The surface this nanobody covers on its target, a DUF971 domain-containing protein from Luteibacter anthropi, is made mostly of strands and their neighbouring loops. It offers exposed backbone for hydrogen bonding and a scattering of nonpolar side chains, with charged residues among them.

Target sequence: MSRPRPLDITLHQASRVLEVVFDNGERFRLPYEYLRVNSPSAEVQGHGPGQKVLVSGKRHVGISAVEPTGHYGVLLRFDDGHASGIFGWDTLHDLGRAYESAWPAYLAQLEEKGLSRE

Starting nanobody: QVQLQESGGGLVQAGGSLRLSCAASRSDVRLYLVNWYRQPPGMQRELVATIFSPDVIKYADSVKGRFTISRDRARNTVYLQMNSLKPEDTGVYYCNADVWEPGDDDADDYWGQGTQVTVSS

This is the structural model for those sequences.
Amino acid sequence: MSRPRPLDITLHQASRVLEVVFDNGERFRLPYEYLRVNSPSAEVQGHGPGQKVLVSGKRHVGISAVEPTGHYGVLLRFDDGHASGIFGWDTLHDLGRAYESAWPAYLAQLEEKGLSRE
Amino acid sequence: QVQLQESGGGLVQAGGSLRLSCAASRSDVRLYLVNWYRQPPGMQRELVATIFSPDVIKYADSVKGRFTISRDRARNTVYLQMNSLKPEDTGVYYCNADVWEPGDDDADDYWGQGTQVTVSS
């Protein structure tokens, strides 16, 4: 059992979706907003357990570049100036598998806190 | 063993173009990250461009807008199209790639032997 490795990453700029295809046949279509609010950067995740920031206001965020970083990940450059999150292959895979449950949970958190995606 | 082979180097006048190719010696391997490096005369080797997929690319600032990296997955080949060449682009150009082989859990790092690019003024 080996780690899934991406075969392709495609930016769909009109729909603001990053599509990633893994060598185990999995395919994920991840909104730029979802990636932005779950960025593995310290700005979002904090410096310890339980310190994740609930990021809001990112409905229309774009990705201006995806740059290879090291051997096992990419840097996503968001057009809001956020470019400190390195998305490893394992991180992208985890986010892909979690999307169906994590995205509604995020929206519920915004509503609970009176925050907007705008 | 996997080998990477560069081709397409040569002598060209400033303002001209060259297209470099990098191909793996075996068709049963997968190239993941592919880099072009260059080593100018008497200087350290420097990164020129990196490609994973058509939307996952990085260029050195010195070549941005003039060079285009691309890949043909069916031919297991990566290209570097070099336009508007300048004398400072002179150097030995190396292909470097992470290569996954069947039966291996991790990709291994491979280098080509290099191809000379000389840009005359």

All the structures and binding outcomes here come from computation, not experiment. Numbering runs sequentially along each chain, so it won't match the usual antibody schemes.

In the starting model, the binder's CDR2 lies along target residues Pro6 to Leu11 and Val66 to Pro68, while CDR1 and CDR3 both reach the target's Arg5 and His71. Each candidate is built on, and compared with, the best design so far, which I'll call the parent sequence.

Per the model, T50A probably enhances recognition of the target. The binder's Thr50, in CDR2, rests against target Pro68, whereas the smaller alanine only grazes it. Elsewhere, binder Tyr32 picks up a hydrogen bond to target Asp23. My inference is that removing a branched, polar side chain beside the proline ring lets the surfaces settle together more comfortably. T50A goes into the parent sequence.

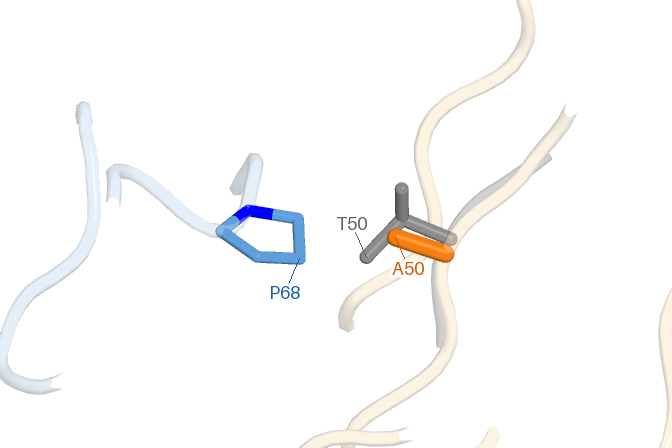
T50A beside target Pro68, with the old side chain in gray, the new one in orange and the target in blue. Each close-up shows one of several predicted models, with close polar atoms joined by dashes; the description keeps to bonds found in a majority of the models.

Let's talk about S53R. It is predicted to hurt binding badly. In the parent sequence, Ser53 of CDR2 hydrogen-bonds to the backbone of target Ile9; with arginine, the model can't place the binder reliably, so there are no new contacts to inspect. A short hydroxyl suits a close approach to a strand, and a long, charged side chain probably has no room there. Ser53 stays.

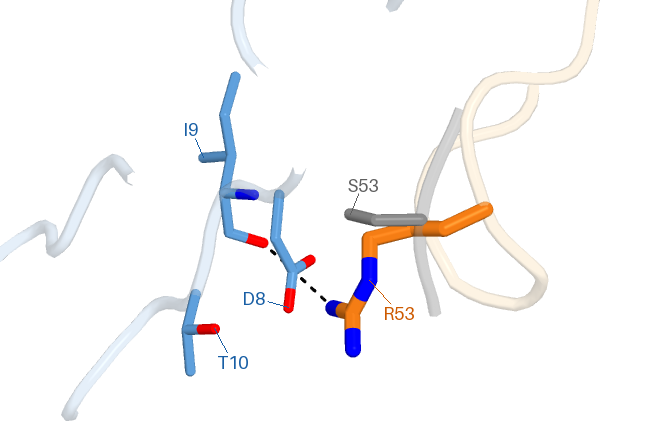
S53R with target Asp8, Ile9 and Thr10.

For the F52W variant, predicted affinity falls steeply relative to the parent sequence. Phe52 in CDR2 nestles among target Pro6, Leu7, Asp8, Ile9 and Trp89, and the tryptophan version yields no trustworthy complex. An aromatic-for-aromatic swap sounds conservative, but an indole is likely too large for a site that fits a phenyl ring. The swap is dropped.

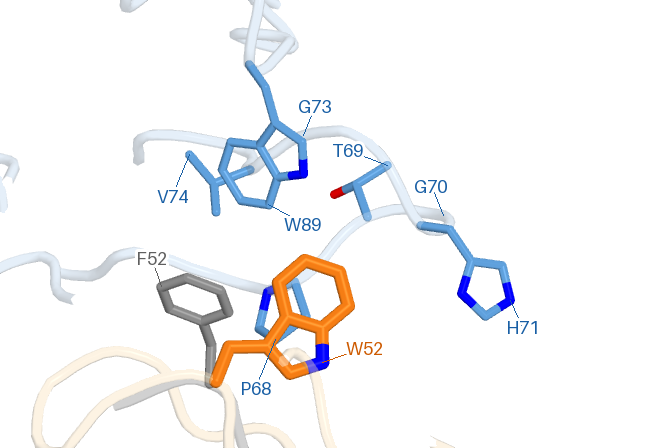
F52W with target residues including Pro68, His71, Val74 and Trp89.

For the binder carrying D55E+K58D, modelled association with the target is strongly disfavored relative to the parent sequence. Both positions are in CDR2. Asp55 lies against target Thr10 and Leu11 and hydrogen-bonds to the Leu11 backbone, while Lys58 just brushes target Glu67 and Pro68. After the swaps, no dependable binding arrangement emerges. An aspartate near Glu67 could be repulsive, though this candidate alone can't divide the blame. Neither swap is kept.

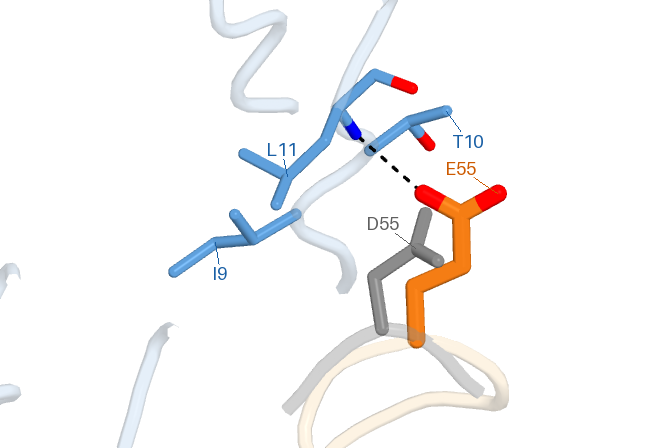
The D55E swap of this pair, with target Ile9, Thr10 and Leu11.

Next is F52N+D104R, and the computed effect is very unfavorable for binding. Binder Asn52 hydrogen-bonds to the backbone of target Pro6 but gives up the broad packing of the phenyl ring. Position 104 in CDR3 has no lasting contact with either side chain. Binder Tyr32 and Lys58 gain packing against target Asp23 and Pro68, respectively, without rescuing the result. Losing the ring is the likelier cause, although the charge reversal isn't tested separately. The parent sequence stands.

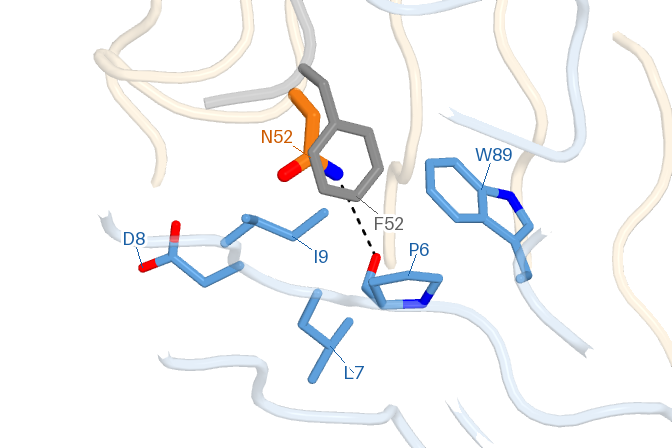
F52N with target Pro6, Leu7, Asp8, Ile9 and Trp89.

Per the model, W100L probably leaves recognition of the target intact. Trp100 in CDR3 touches target Arg5 in the starting design, but in the current parent sequence it has no persistent partner, and neither does leucine. Shrinking a side chain that isn't engaged plausibly costs little. With nothing gained, Trp100 remains.

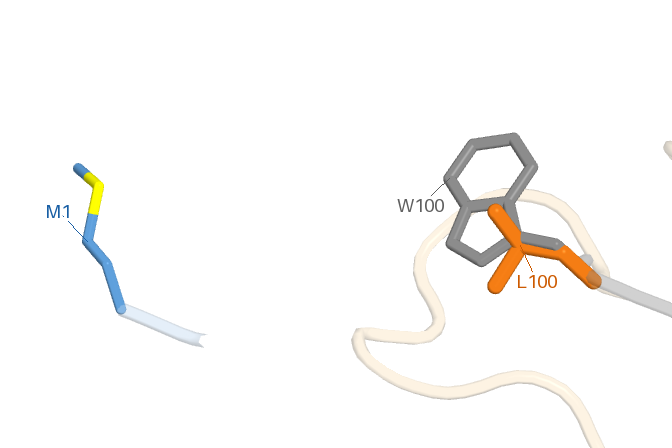
W100L with target Met1.

Let's look at D55E on its own. It is expected to hurt binding. Binder Glu55 keeps the same packing against target Thr10 and Leu11 and the same hydrogen bond to the Leu11 backbone, so the contacts don't explain the loss. Perhaps the longer, more flexible chain costs more to hold in place. The setback is milder than with D55E+K58D, suggesting that K58D adds harm in that pair. Asp55 is retained.

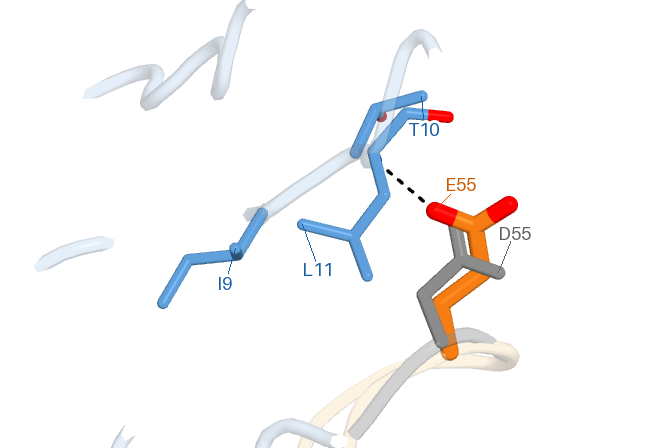
D55E alone, with target Ile9, Thr10 and Leu11.

For the V56L+D109A variant, computed affinity drops far below that of the parent sequence. Val56 in CDR2 fits among target Ile9, Val66 and Pro68, whereas Asp109 in CDR3 only skims target His71. The model finds no convincing placement for the variant. I suspect leucine overfills the valine's niche, but losing the carboxylate near the histidine may matter too. Both swaps are discarded.

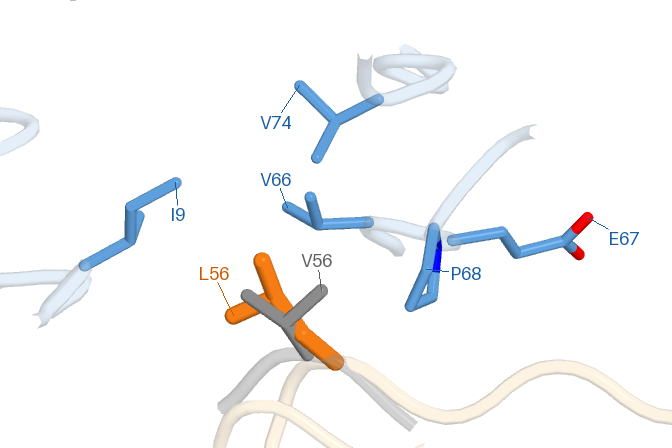
V56L with target Ile9, Val66, Glu67, Pro68 and Val74.

For the binder carrying Y32K, predicted association is favored over the parent sequence. Tyr32 in CDR1 leans on target Arg5 and hydrogen-bonds to target Asp23; lysine instead lies against target Leu7, presumably using its hydrocarbon stem. Binder Trp100 now packs against Leu7 and Asp23, and binder Arg30 takes over from framework Arg73 in bonding to the Leu7 backbone. The salt bridge from binder Asp106 to target Arg5 disappears. The benefit seems to come from regrouping around Leu7 more than from the new charge. Y32K joins T50A in the parent sequence.

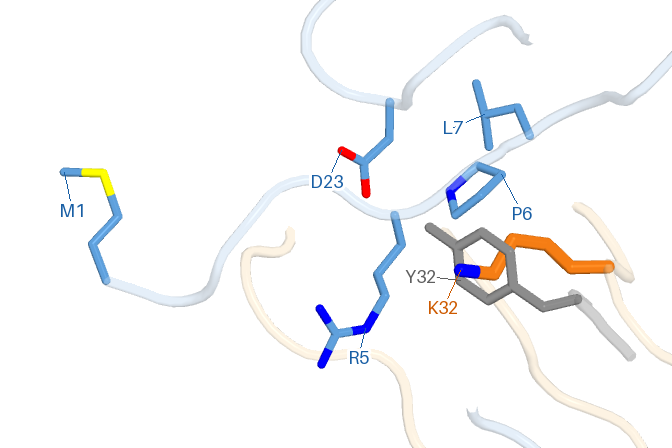
Y32K with target Met1, Arg5, Pro6, Leu7 and Asp23.

Next is K32V+W100F, and the modelled effect is favorable for binding. The partners are unchanged: binder position 32 still meets target Leu7, and binder position 100 still meets Leu7 and Asp23. Valine and phenylalanine may cover that patch more economically, without a flexible, charged lysine beside a nonpolar surface. The contacts alone don't show why the pair helps, and neither swap can claim the credit. Both are carried forward.

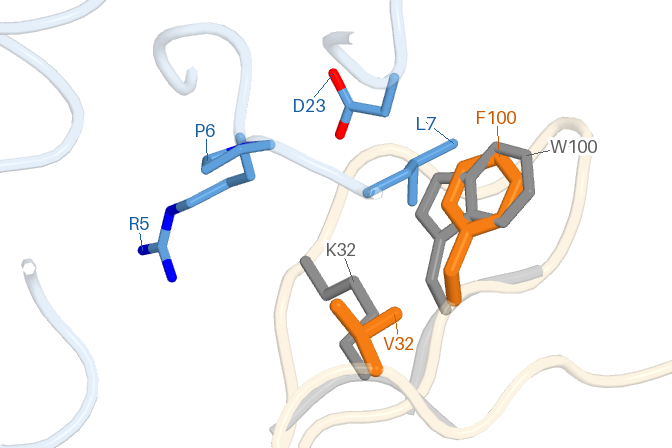
K32V+W100F with target Arg5, Pro6, Leu7 and Asp23.

Per the model, R30I+A50T probably impairs recognition severely. In CDR1, Arg30 bonds to the backbone of target Leu7, while isoleucine, with no side-chain donor, makes no stable contact. Binder position 50 touches target Pro68 both as alanine, in this parent sequence, and as threonine. Around it, binder Leu33 loses Pro68, binder Lys58 shifts from target Glu67 to Pro68, and binder Asn96 loses its hydrogen bond to target His71. A salt bridge from framework Arg73 to target Asp8 doesn't compensate. Since the pair removes a backbone bond and reverses a helpful swap, both may contribute, and neither is kept.

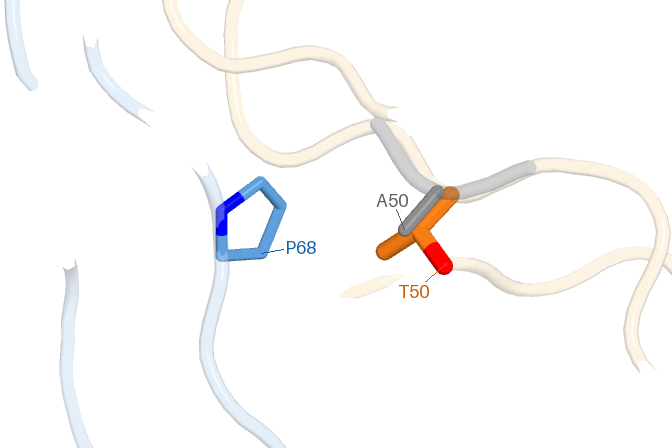
A50T with target Pro68.

Let's talk about F100L. It is predicted to hurt binding. Binder Phe100 covers target Leu7 and Asp23, but leucine hardly reaches Leu7, and the backbone hydrogen bond between binder Asp105 and target Ser2 goes too. Compare W100L, which is neutral when this position is idle. Now that it has a surface to cover, a broad, flat ring appears to matter. Phe100 stays.

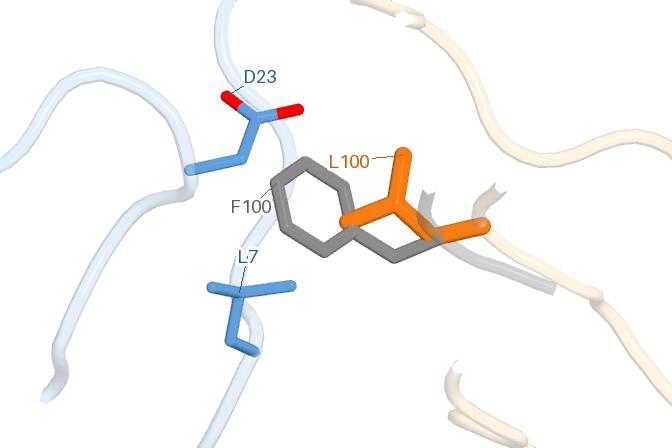
F100L with target Leu7 and Asp23.

For the D105G variant, expected affinity stays about level with the parent sequence. Asp105 in CDR3 has that backbone hydrogen bond with target Ser2, and glycine makes no consistent contact. A bond so near the target's N-terminus, which may well be mobile, is probably worth little. That also points to lost packing as the main trouble with F100L. The swap isn't adopted.

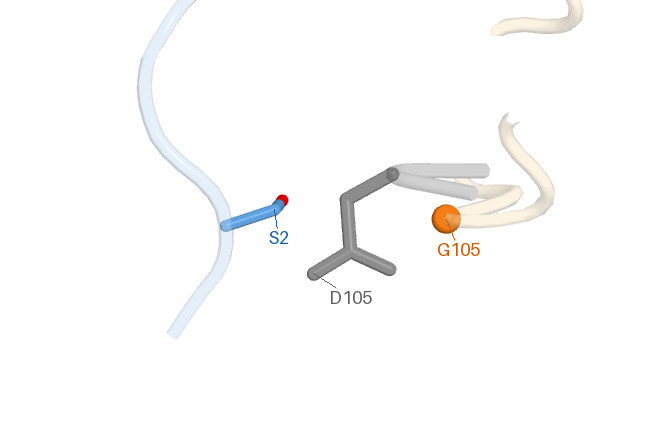
D105G with target Ser2.

For the binder carrying D98H, computed association is heavily disfavored relative to the parent sequence. Position 98 in CDR3 touches and hydrogen-bonds to target His71 as either residue. The losses appear in CDR1, where Arg30 and Val32 let go of target Leu7 and Leu33 leaves His71. Meanwhile binder Arg73 gains a salt bridge to target Asp8, and binder Phe100 reaches target Arg5. The bulkier imidazole may keep its own partner while levering CDR1 out of place. Asp98 remains.

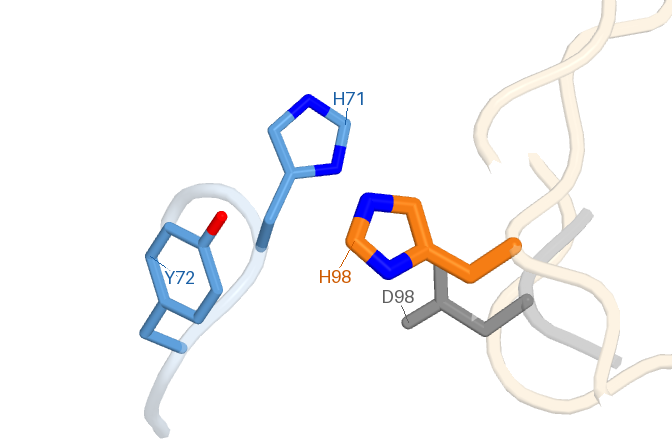
D98H with target His71 and Tyr72.

Next is V32W+D55S, and the predicted effect is strongly unfavorable for binding. Binder Trp32 trades target Leu7 for Arg5, Pro6 and Trp89, with a hydrogen bond to the Pro6 backbone. Binder Phe100 moves from target Leu7 and Asp23 to Arg5, and binder Arg30 loses its bond to Leu7. In CDR2, Ser55 touches target Thr10 but no longer holds Leu11. Either disruption could explain the result, and the tryptophan's new contacts evidently don't make up for them. The pair is rejected.

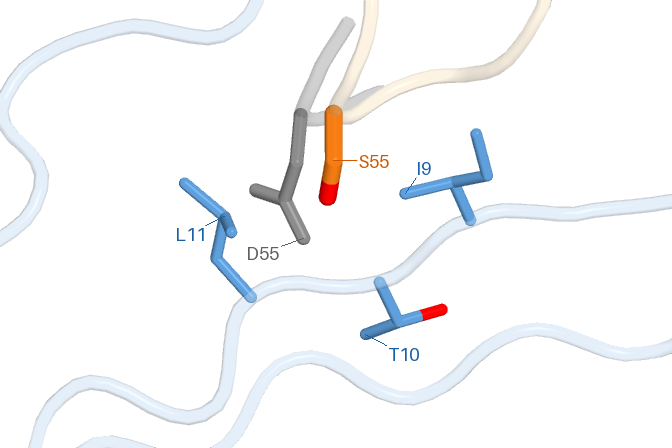
D55S with target Ile9, Thr10 and Leu11.

Per the model, N35L+I57Y probably leaves recognition intact. Position 35 in CDR1 has only glancing contact with target His71 before and after. Position 57 in CDR2 pairs with target Val66 backbone to backbone, which tyrosine does just as isoleucine does. The tolerance likely reflects how little either side chain contributes directly. The parent sequence is unchanged.

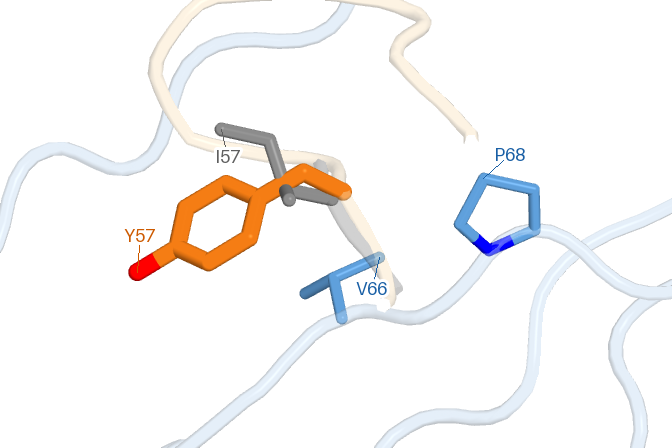
I57Y with target Val66 and Pro68.

The best design overall carries T50A+Y32V+W100F relative to the start, with position 32 arriving by way of lysine. It is predicted to bind far better than the starting nanobody, and its interface is modelled with confidence.

Final sequence: QVQLQESGGGLVQAGGSLRLSCAASRSDVRLVLVNWYRQPPGMQRELVAAIFSPDVIKYADSVKGRFTISRDRARNTVYLQMNSLKPEDTGVYYCNADVFEPGDDDADDYWGQGTQVTVSS

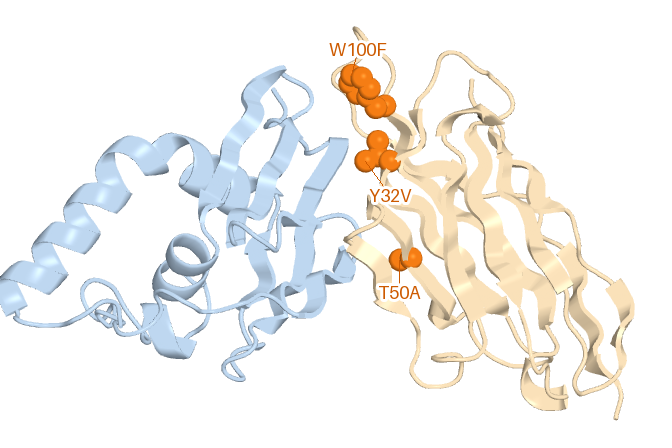
The whole final complex, with the target in pale blue, the binder in pale orange and the side chains changed from the start as orange spheres.

So what does this target want? The predictions favor a closely fitted CDR2, with Phe52 against the target's Pro6 to Ile9 stretch and Trp89, Val56 among target Ile9, Val66 and Pro68, and a small Ala50 beside Pro68. Short polar side chains, the binder's Ser53 and Asp55, bond to the target backbone at Ile9 and Leu11. Around target Leu7, the favored binder combination is Arg30 as a hydrogen-bond donor, a compact nonpolar Val32 and an aromatic Phe100. Target His71 is held by binder Leu33, Asn96 and a short, acidic Asp98. Binder positions 35, 57 and 105 look tolerant, at least of the swaps tried.

The predictions argue against extra bulk at binder positions 52, 53, 55 and 98, and against losing the ring at 100 once it is engaged. On the less certain evidence of paired swaps, they also discourage isoleucine at 30, tryptophan at 32, a small polar residue at 52, serine at 55, leucine at 56 and an acid at 58. Overall, they favor keeping hold of target Leu7 and the strand backbone over reaching for target Arg5 or adding a salt bridge to target Asp8.